The chemical problem at this site is how to cover exposed leucines on a helix that also carries lysines and glutamates. A binder has to bury the greasy patch while leaving the charges beside it either solvated or paired. The target is a STAS/SEC14 domain-containing protein from Salinivirgaceae, and the binder is a nanobody. All structures and binding outcomes here are computed, and none is measured.

Target: MPQVYLNTAYCRIELDEDIKAVIIEWFGAPKSESFRSACLLVTKALKENGYSRVLTDNTNAVIFKREDQQWLNEVWLPEAEAAGYRASATIIKKDPFVRFAVDNIVKDRDNVKFLNQRFESREEARSWLKTLVL

Starting nanobody: QVQLVESGGGLVQSGDSLRLSCTASGRLSRFLFVGWYRQAPGKRRELVADIVLSGIILYADSVKGRFTISRDNTKDTVYLQMNSLKPEDTAVYYCNAWRRGGYANYWGKGTQVTVSS

In silico complex, binder last:
């Protein structure tokens, strides 16, 4: 049984021990407090388990608020990287607007080695994460 | 540094209730997460319940409906009310807190809960 950190109507967070990743799946559009609390729990899960990979499944998500995207990039991401976060696999639909919003989250790697890739399926995302040497 | 002191563990029978307490030496508002983990012999330490600074409460599926976490900010104390206890709940229960910024974390020494059939 995978270790589950969160299982609510808006979000599921669990471990994938085979690929050493934290898996987060969004459903709908949670309120900012719920969104941010779930993201903080991902960082906790990474640090507790010594994991560096996150798989984010946005298949059933809607576009997150701009303020939350900014918080994710400016506050959450630096803290997560300090906690060991190195690789992001993101599942998104073929919606250009959604792709643009996701692309704006990831920063250039000039001084930090961070790997980011987008996928249309969980299987492809898992396969890519499994190939990484971190 | 912050100290976390647990109390309330003990030996009880299946179906009984216990209430654990965890008192912090500093303000609870300094932490992103304050809650409880447990570890049974030969098993990994697992999250039981957490209170996020935002007020969101998180429970492990195995304890939902039986355990209730709460906090008293005036006493800097977190409680775990454990009802309908089962032998499977037998474990050392640890208070845990994760600091805002930097994600430093602190553990209590643990308190034993033993549930006999």
């Amino acid at each position: 049984m995978p270790q589950v950190y969160l299982n609510t109507a808006y979000c599921r967070i669990e471990l994938d021990e085979d690929i050493k990743a934290v898996i987060i799946e969004w459903f709908g559009a949670p309120k900012s407090e719920s969104f941010r609390s779930a993201c903080l729990l991902v960082t906790k899960a990474l640090k507790e388990n010594g994991y560096s990979r996150v798989l984010t499944d946005n298949t059933n998500a809607v576009i997150f608020k701009r303020e939350d995207q900014q918080w994710l990039n400016e506050v959450w991401l630096p803290e997560a990287e300090a906690a060991g976060y190195r690789a992001s696999a993101t599942i998104i639909k073929k919606d250009p607007f959604v792709r643009f919003a996701v692309d704006n989250i990831v920063k250039d790697r000039d001084n930090v080695k961070f790997l980011n890739q987008r996928f249309e399926s969980r299987e492809e995302a898992r396969s890519w994460l499994k190939t990484l040497v971190l | 540094q912050v100290q976390l002191v647990e109390s309330g563990g003990g030996l009880v029978q299946s179906g009984d209730s216990l209430r654990l307490s965890c008192t912090a030496s500093g303000r609870l508002s300094r932490f992103l997460f304050v809650g409880w983990y447990r570890q049974a012999p030969g098993k990994r330490r697992e999250l039981v319940a957490d209170i996020v600074l935002s007020g969101i409460i998180l429970y492990a599926d195995s304890v939902k409906g039986r355990f209730t976490i709460s906090r008293d900010n005036t006493k800097d104390t977190v409680y775990l009310q454990m009802n309908s206890l089962k032998p499977e709940d037998t474990a050392v229960y640890y208070c845990n807190a994760w600091r805002r910024g930097g994600y430093a974390n602190y553990w209590g020494k643990g308190t034993q809960v033993t549930v006999s059939s």

Numbering runs sequentially along each chain, with no antibody scheme. At the start, the binder's Leu32 and Phe33 in CDR1 and Leu58 in CDR2 together cover target Leu6, Leu40 and Leu41. Binder Phe33, Tyr37, Asp50 and Trp98 surround target Lys44.

Round 1, L28I+Y103F+N105S, is predicted to improve binding. In CDR3, Tyr103 lies against target Thr43 and Glu79, whereas Phe103 lies against Thr43 and Lys44. Positions 28 in CDR1 and 105 in CDR3 make no lasting contact before or after. Elsewhere, binder Arg100 gains a salt bridge to target Glu79, and binder Asp61 a hydrogen bond to target Asn7. No single swap can take the credit, and all three go into the current lead.

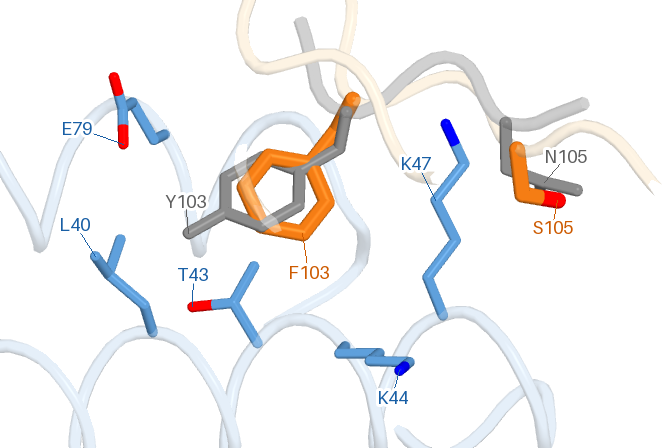
Y103F and N105S near target Thr43, Lys44, Lys47 and Glu79, with old side chains gray, new ones orange and target residues blue. Throughout, dashed lines are the polar contacts of just the one model drawn; some don't hold up in repeat predictions, and the text doesn't count them.

In round 2, F33Y is strongly disfavored by the calculation. Phe33 rests on target Leu40, Leu41 and Lys44, and the tyrosine variant cannot be placed reliably. The added hydroxyl may be costly to bury among leucines.

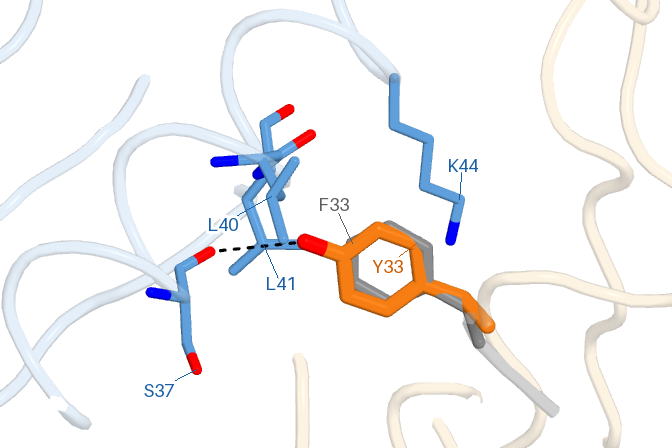
F33Y beside target Ser37, Leu40, Leu41 and Lys44.

Round 3 tries F33V, and predicted binding is greatly reduced. No dependable complex emerges. Valine keeps the position hydrophobic, but is probably too short to span the surface that the ring covers.

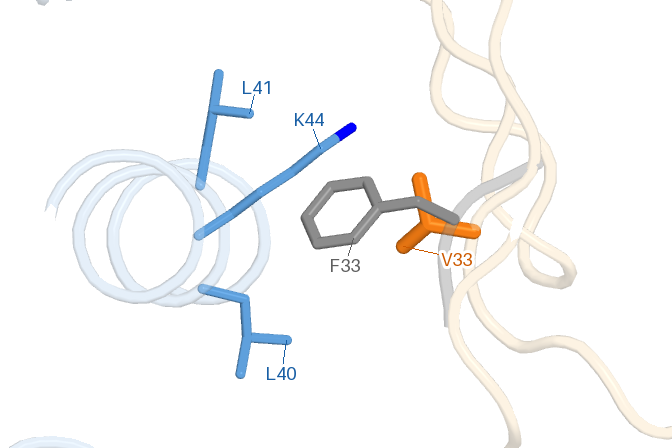
F33V laid onto the current lead's pose, with target Leu40, Leu41 and Lys44.

F33R, in round 4, is predicted to be very harmful. The binding geometry is again uncertain, but arginine would put a positive charge on two target leucines and next to Lys44, a likely mismatch with both.

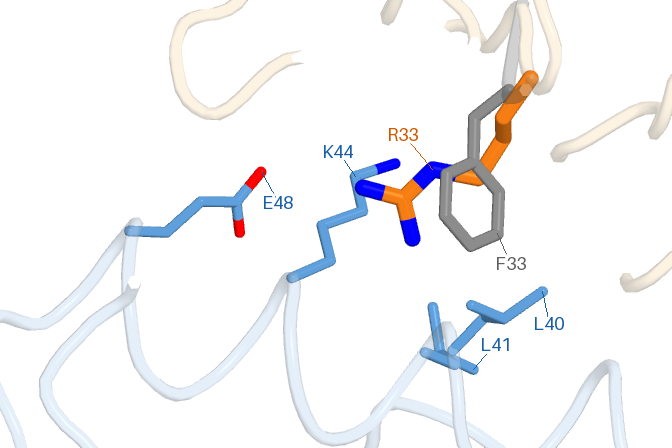
F33R overlaid on the current lead's pose, near target Leu40, Leu41, Lys44 and Glu48.

Round 5 combines V52H+I56H+R100L and is predicted to impair binding severely. In the current lead, CDR2's Val52 touches target Ser37 and Ile56 touches target Glu33 and Ser34, while CDR3's Arg100 pairs with target Glu79. Leucine cannot form that salt bridge, and the histidines replace aliphatic contacts with polar rings. Without a trustworthy structure, the blame cannot be divided.

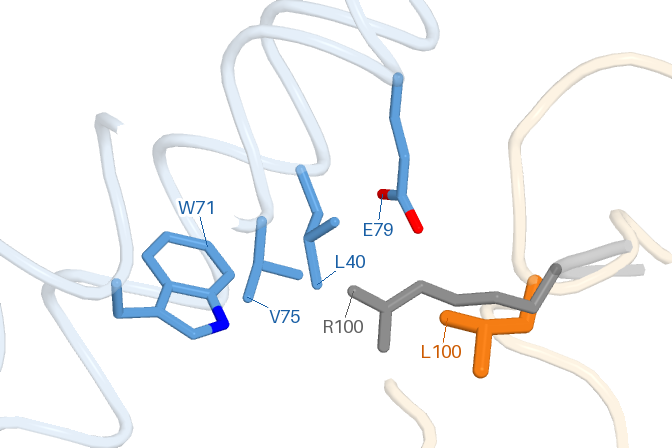
R100L placed on the current lead's pose, with target Leu40, Trp71, Val75 and Glu79.

With F33I+D50Y+L58F in round 6, predicted binding drops sharply. These swaps alter two residues that cover target Leu41 and remove the charge through which Asp50, in CDR2, pairs with target Lys44. The variant has no settled orientation, and any of the three could be responsible.

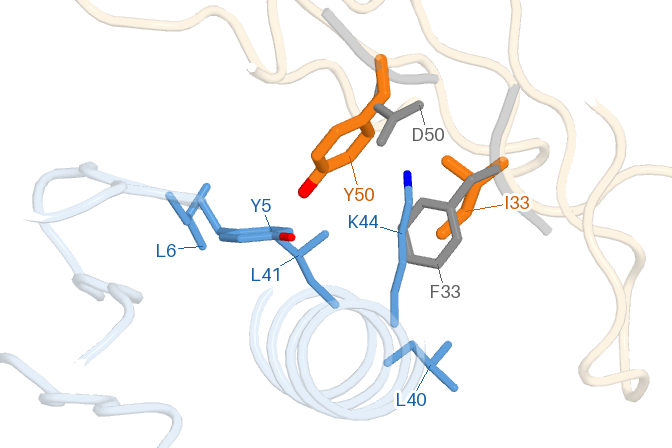
F33I and D50Y laid onto the current lead's pose, near target Leu6, Leu40, Leu41 and Lys44.

The calculation strongly disfavors L58Y in round 7. Leu58 nestles against target Leu6 and Leu41, and its replacement leaves no credible docking. A longer, rigid ring with a polar tip presumably fits poorly against those aliphatic side chains.

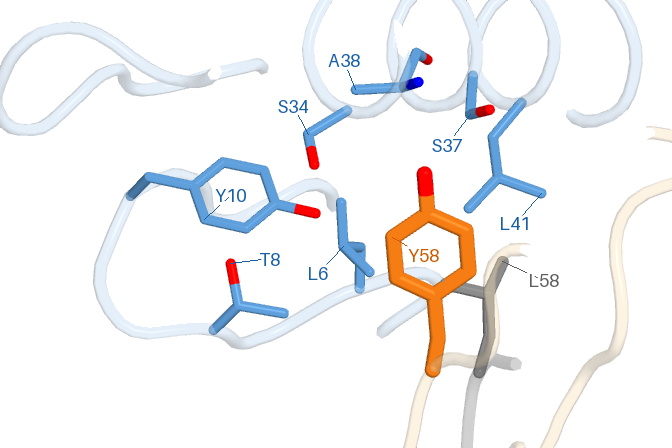
L58Y among target Leu6, Thr8, Tyr10, Ser37 and Leu41.

Round 8, F33W, is predicted to impair binding badly. Tryptophan is aromatic, yet the packing on target Leu40, Leu41 and Lys44 gives way to an unresolved complex. Together with the valine result, this suggests that size and shape matter as well as hydrophobicity.

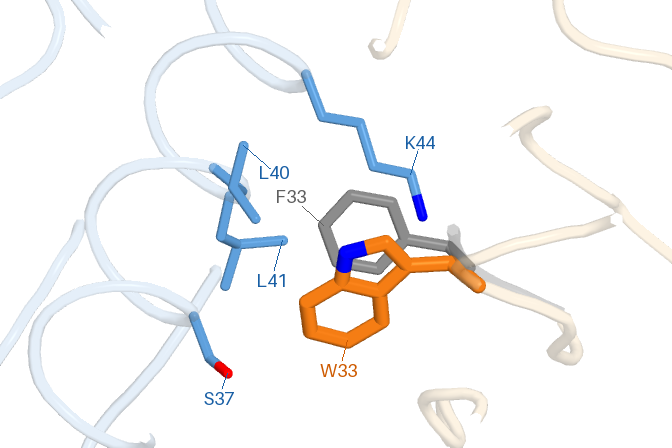
F33W superimposed on the current lead's pose, with target Ser37, Leu40, Leu41 and Lys44.

In round 9, F33W+S54T+F103L leaves predicted binding far lower. In the current lead, Ser54 of CDR2 hydrogen bonds to target Ser37, and Phe103 covers target Thr43 and Lys44. The variant's contacts cannot be read with confidence. Since F33W alone does comparable damage, little can be learned about its companions.

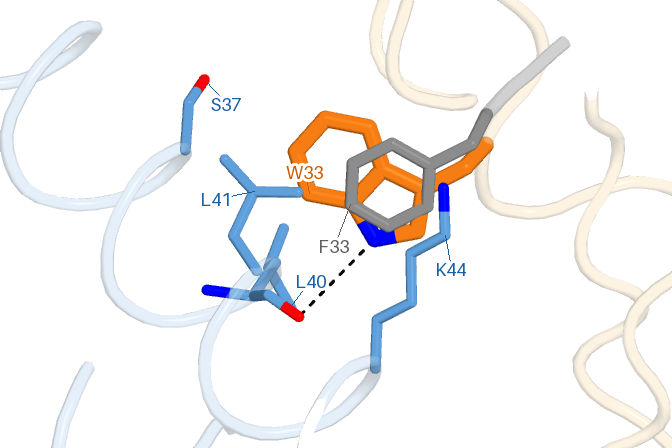
F33W next to target Ser37, Leu40, Leu41 and Lys44.

N96E, the swap in round 10, is predicted to be highly harmful. Asn96, at the base of CDR3, only grazes target Lys44. Glutamate might seem a natural partner for that lysine, but no reliable arrangement is found. One possibility is that it crowds too much negative charge near binder Asp50 and target Glu48.

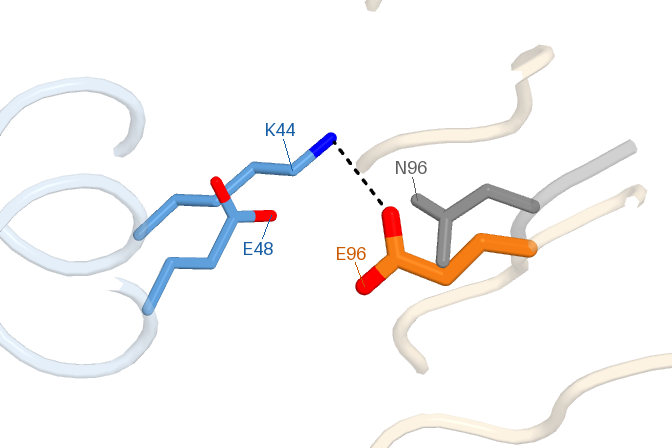
N96E with target Lys44 and Glu48.

Round 11 brings G101K, which is favored by the calculation. Neither glycine nor lysine at this CDR3 position keeps hold of the target, so the contacts do not explain the gain. The swap joins the current lead.

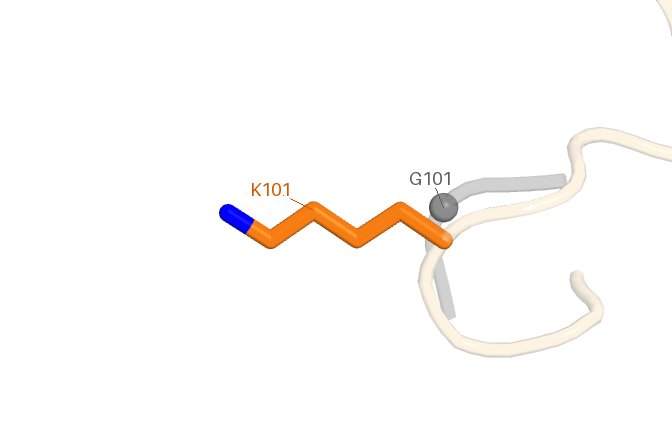
G101K, with no target residue close enough to be drawn.

In round 12, W98Y is predicted to improve binding greatly. Trp98 in CDR3 spreads across target Lys44, Lys47 and Glu48, whereas Tyr98 touches only Lys44, and the nanobody shifts. Binder Phe33 and Tyr37 stop packing against target Lys44, and Tyr37 loses its hydrogen bond to target Glu48. In exchange, framework residues Tyr37 and Arg45 meet target Pro2, and Arg45 forms a backbone-to-backbone hydrogen bond with target Gln3. The smaller ring plausibly lets the framework settle against the target's N-terminal segment. This variant becomes the current lead.

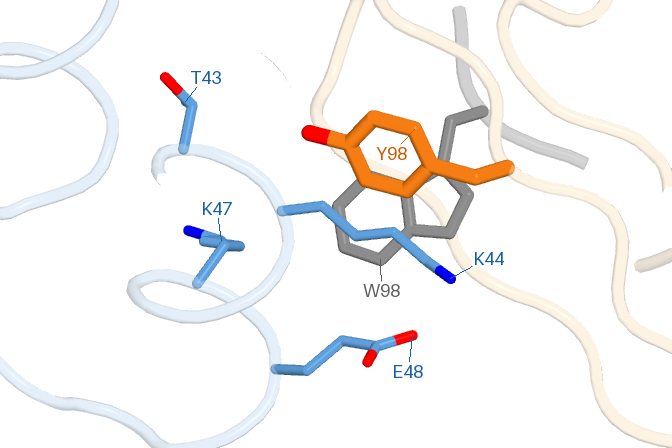
W98Y beside target Thr43, Lys44, Lys47 and Glu48.

Predicted binding is essentially unchanged by F103G in round 13. Phe103 now contacts target Thr43, Lys47, Glu79, Ala82 and Ala83, while glycine merely brushes Lys47. Binder Phe33 regains target Lys44, and binder Arg100 loses its packing against target Glu79. The ring may contribute less than its broad footprint suggests, or the adjustments may compensate. The current lead keeps Phe103.

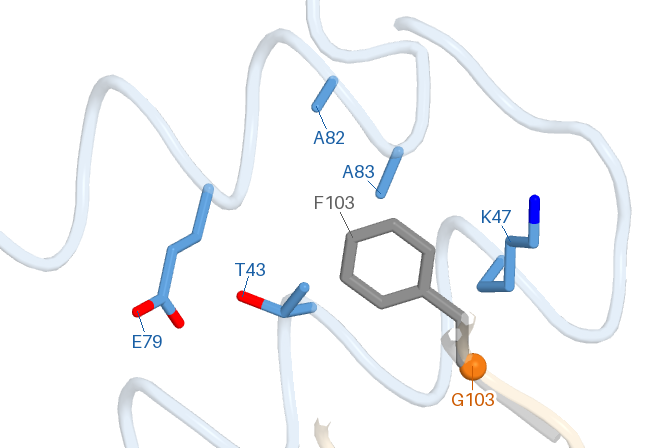
F103G with target Thr43, Lys47, Glu79, Ala82 and Ala83.

Round 14, D50Y+Y59N+F103V, is heavily disfavored by the calculation. In CDR2, Asp50 now only skims target Leu41, and Tyr59 skims target Asn7 and Thr8, yet the variant finds no convincing fit. Because position 103 tolerates glycine, suspicion falls on the CDR2 swaps, although a branched valine could cause trouble of its own.

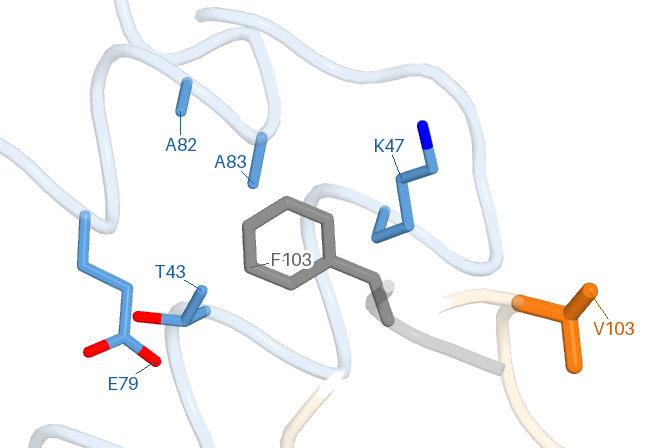
F103V laid onto the current lead's pose, near target Thr43, Lys47, Glu79, Ala82 and Ala83.

Round 15 applies F33W to the shifted complex, and predicted binding is much reduced. This time the contacts are readable: Phe33 covers target Leu40 and Leu41, whereas Trp33 sits on Ser37 and Leu41. Trading a leucine for a small polar neighbor probably wastes the larger ring's hydrophobic surface.

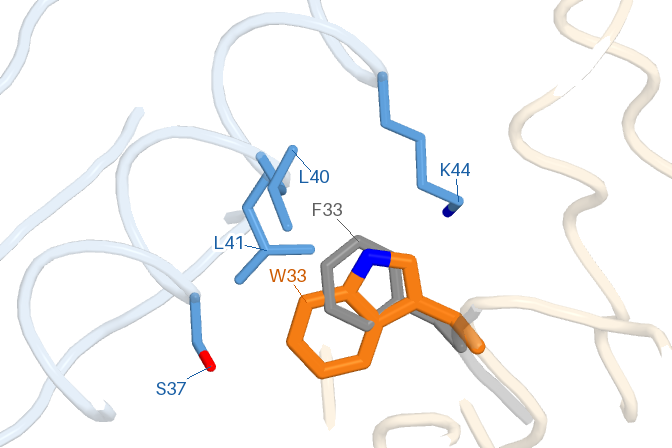
F33W among target Ser37, Leu40, Leu41 and Lys44.

F103Y, in round 16, is predicted to be harmless but no real help. Tyrosine keeps the same target neighbors and adds a hydrogen bond to the backbone of target Glu79, while binder Phe33 regains target Lys44. The new bond may only repay the cost of taking the hydroxyl out of water. The swap is not kept.

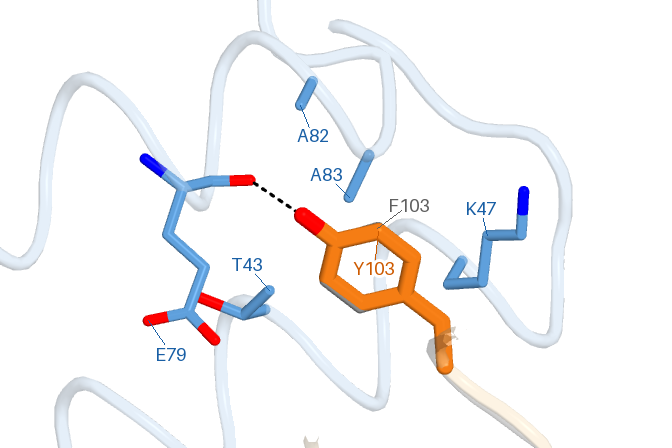
F103Y beside target Thr43, Lys47, Glu79, Ala82 and Ala83.

Round 17, Y98M+F103Y+A104D, is predicted to impair binding. Met98 still touches target Lys44, Tyr103 hydrogen bonds to target Glu79 but leaves Ala82, and CDR3 position 104 has no persistent contact either way. Binder Phe33 and Tyr37 regain packing on target Lys44, but Tyr37 loses its hydrogen bond to it, and binder Arg100 no longer packs against target Leu40 and Glu79. Since F103Y alone is neutral, Y98M, A104D or the combination is the likelier cause. The current lead stands.

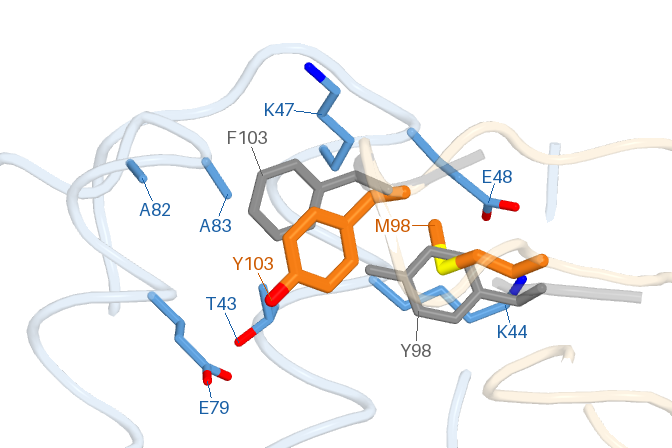
F103Y and Y98M near target Thr43, Lys44, Lys47, Glu48 and Glu79.

The best design is the one from round 12, carrying L28I+W98Y+G101K+Y103F+N105S. Its interface is modelled with confidence, and its predicted binding is greatly improved over the start.

Final nanobody: QVQLVESGGGLVQSGDSLRLSCTASGRISRFLFVGWYRQAPGKRRELVADIVLSGIILYADSVKGRFTISRDNTKDTVYLQMNSLKPEDTAVYYCNAYRRKGFASYWGKGTQVTVSS

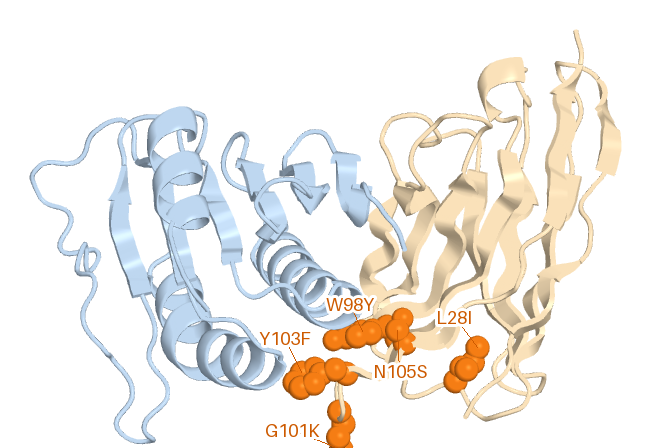
The whole final complex, with the target pale blue, the binder pale orange and side chains that differ from the start as orange spheres.

The predictions favor a closely fitted hydrophobic center, with binder Phe33 on target Leu40 and Leu41, Leu32 on Leu40, and Leu58 on Leu6. Around it, the target's charges have polar partners: Lys44 hydrogen bonds to binder Tyr37 and Asn96, Glu48 to binder Ser105 and Trp107, and Glu79 pairs with binder Arg100. Tyrosine is preferred to tryptophan at binder position 98, in a pose where framework Arg45, Leu47 and Asp61 make backbone hydrogen bonds along target Gln3, Val4 and Asn7.

Binder position 103 is forgiving, accepting phenylalanine, tyrosine or glycine about equally. The calculations argue against a smaller, larger or more polar side chain at 33, tyrosine at 58 and glutamate at 96. D50Y and R100L also deserve caution, though they appear only alongside other swaps.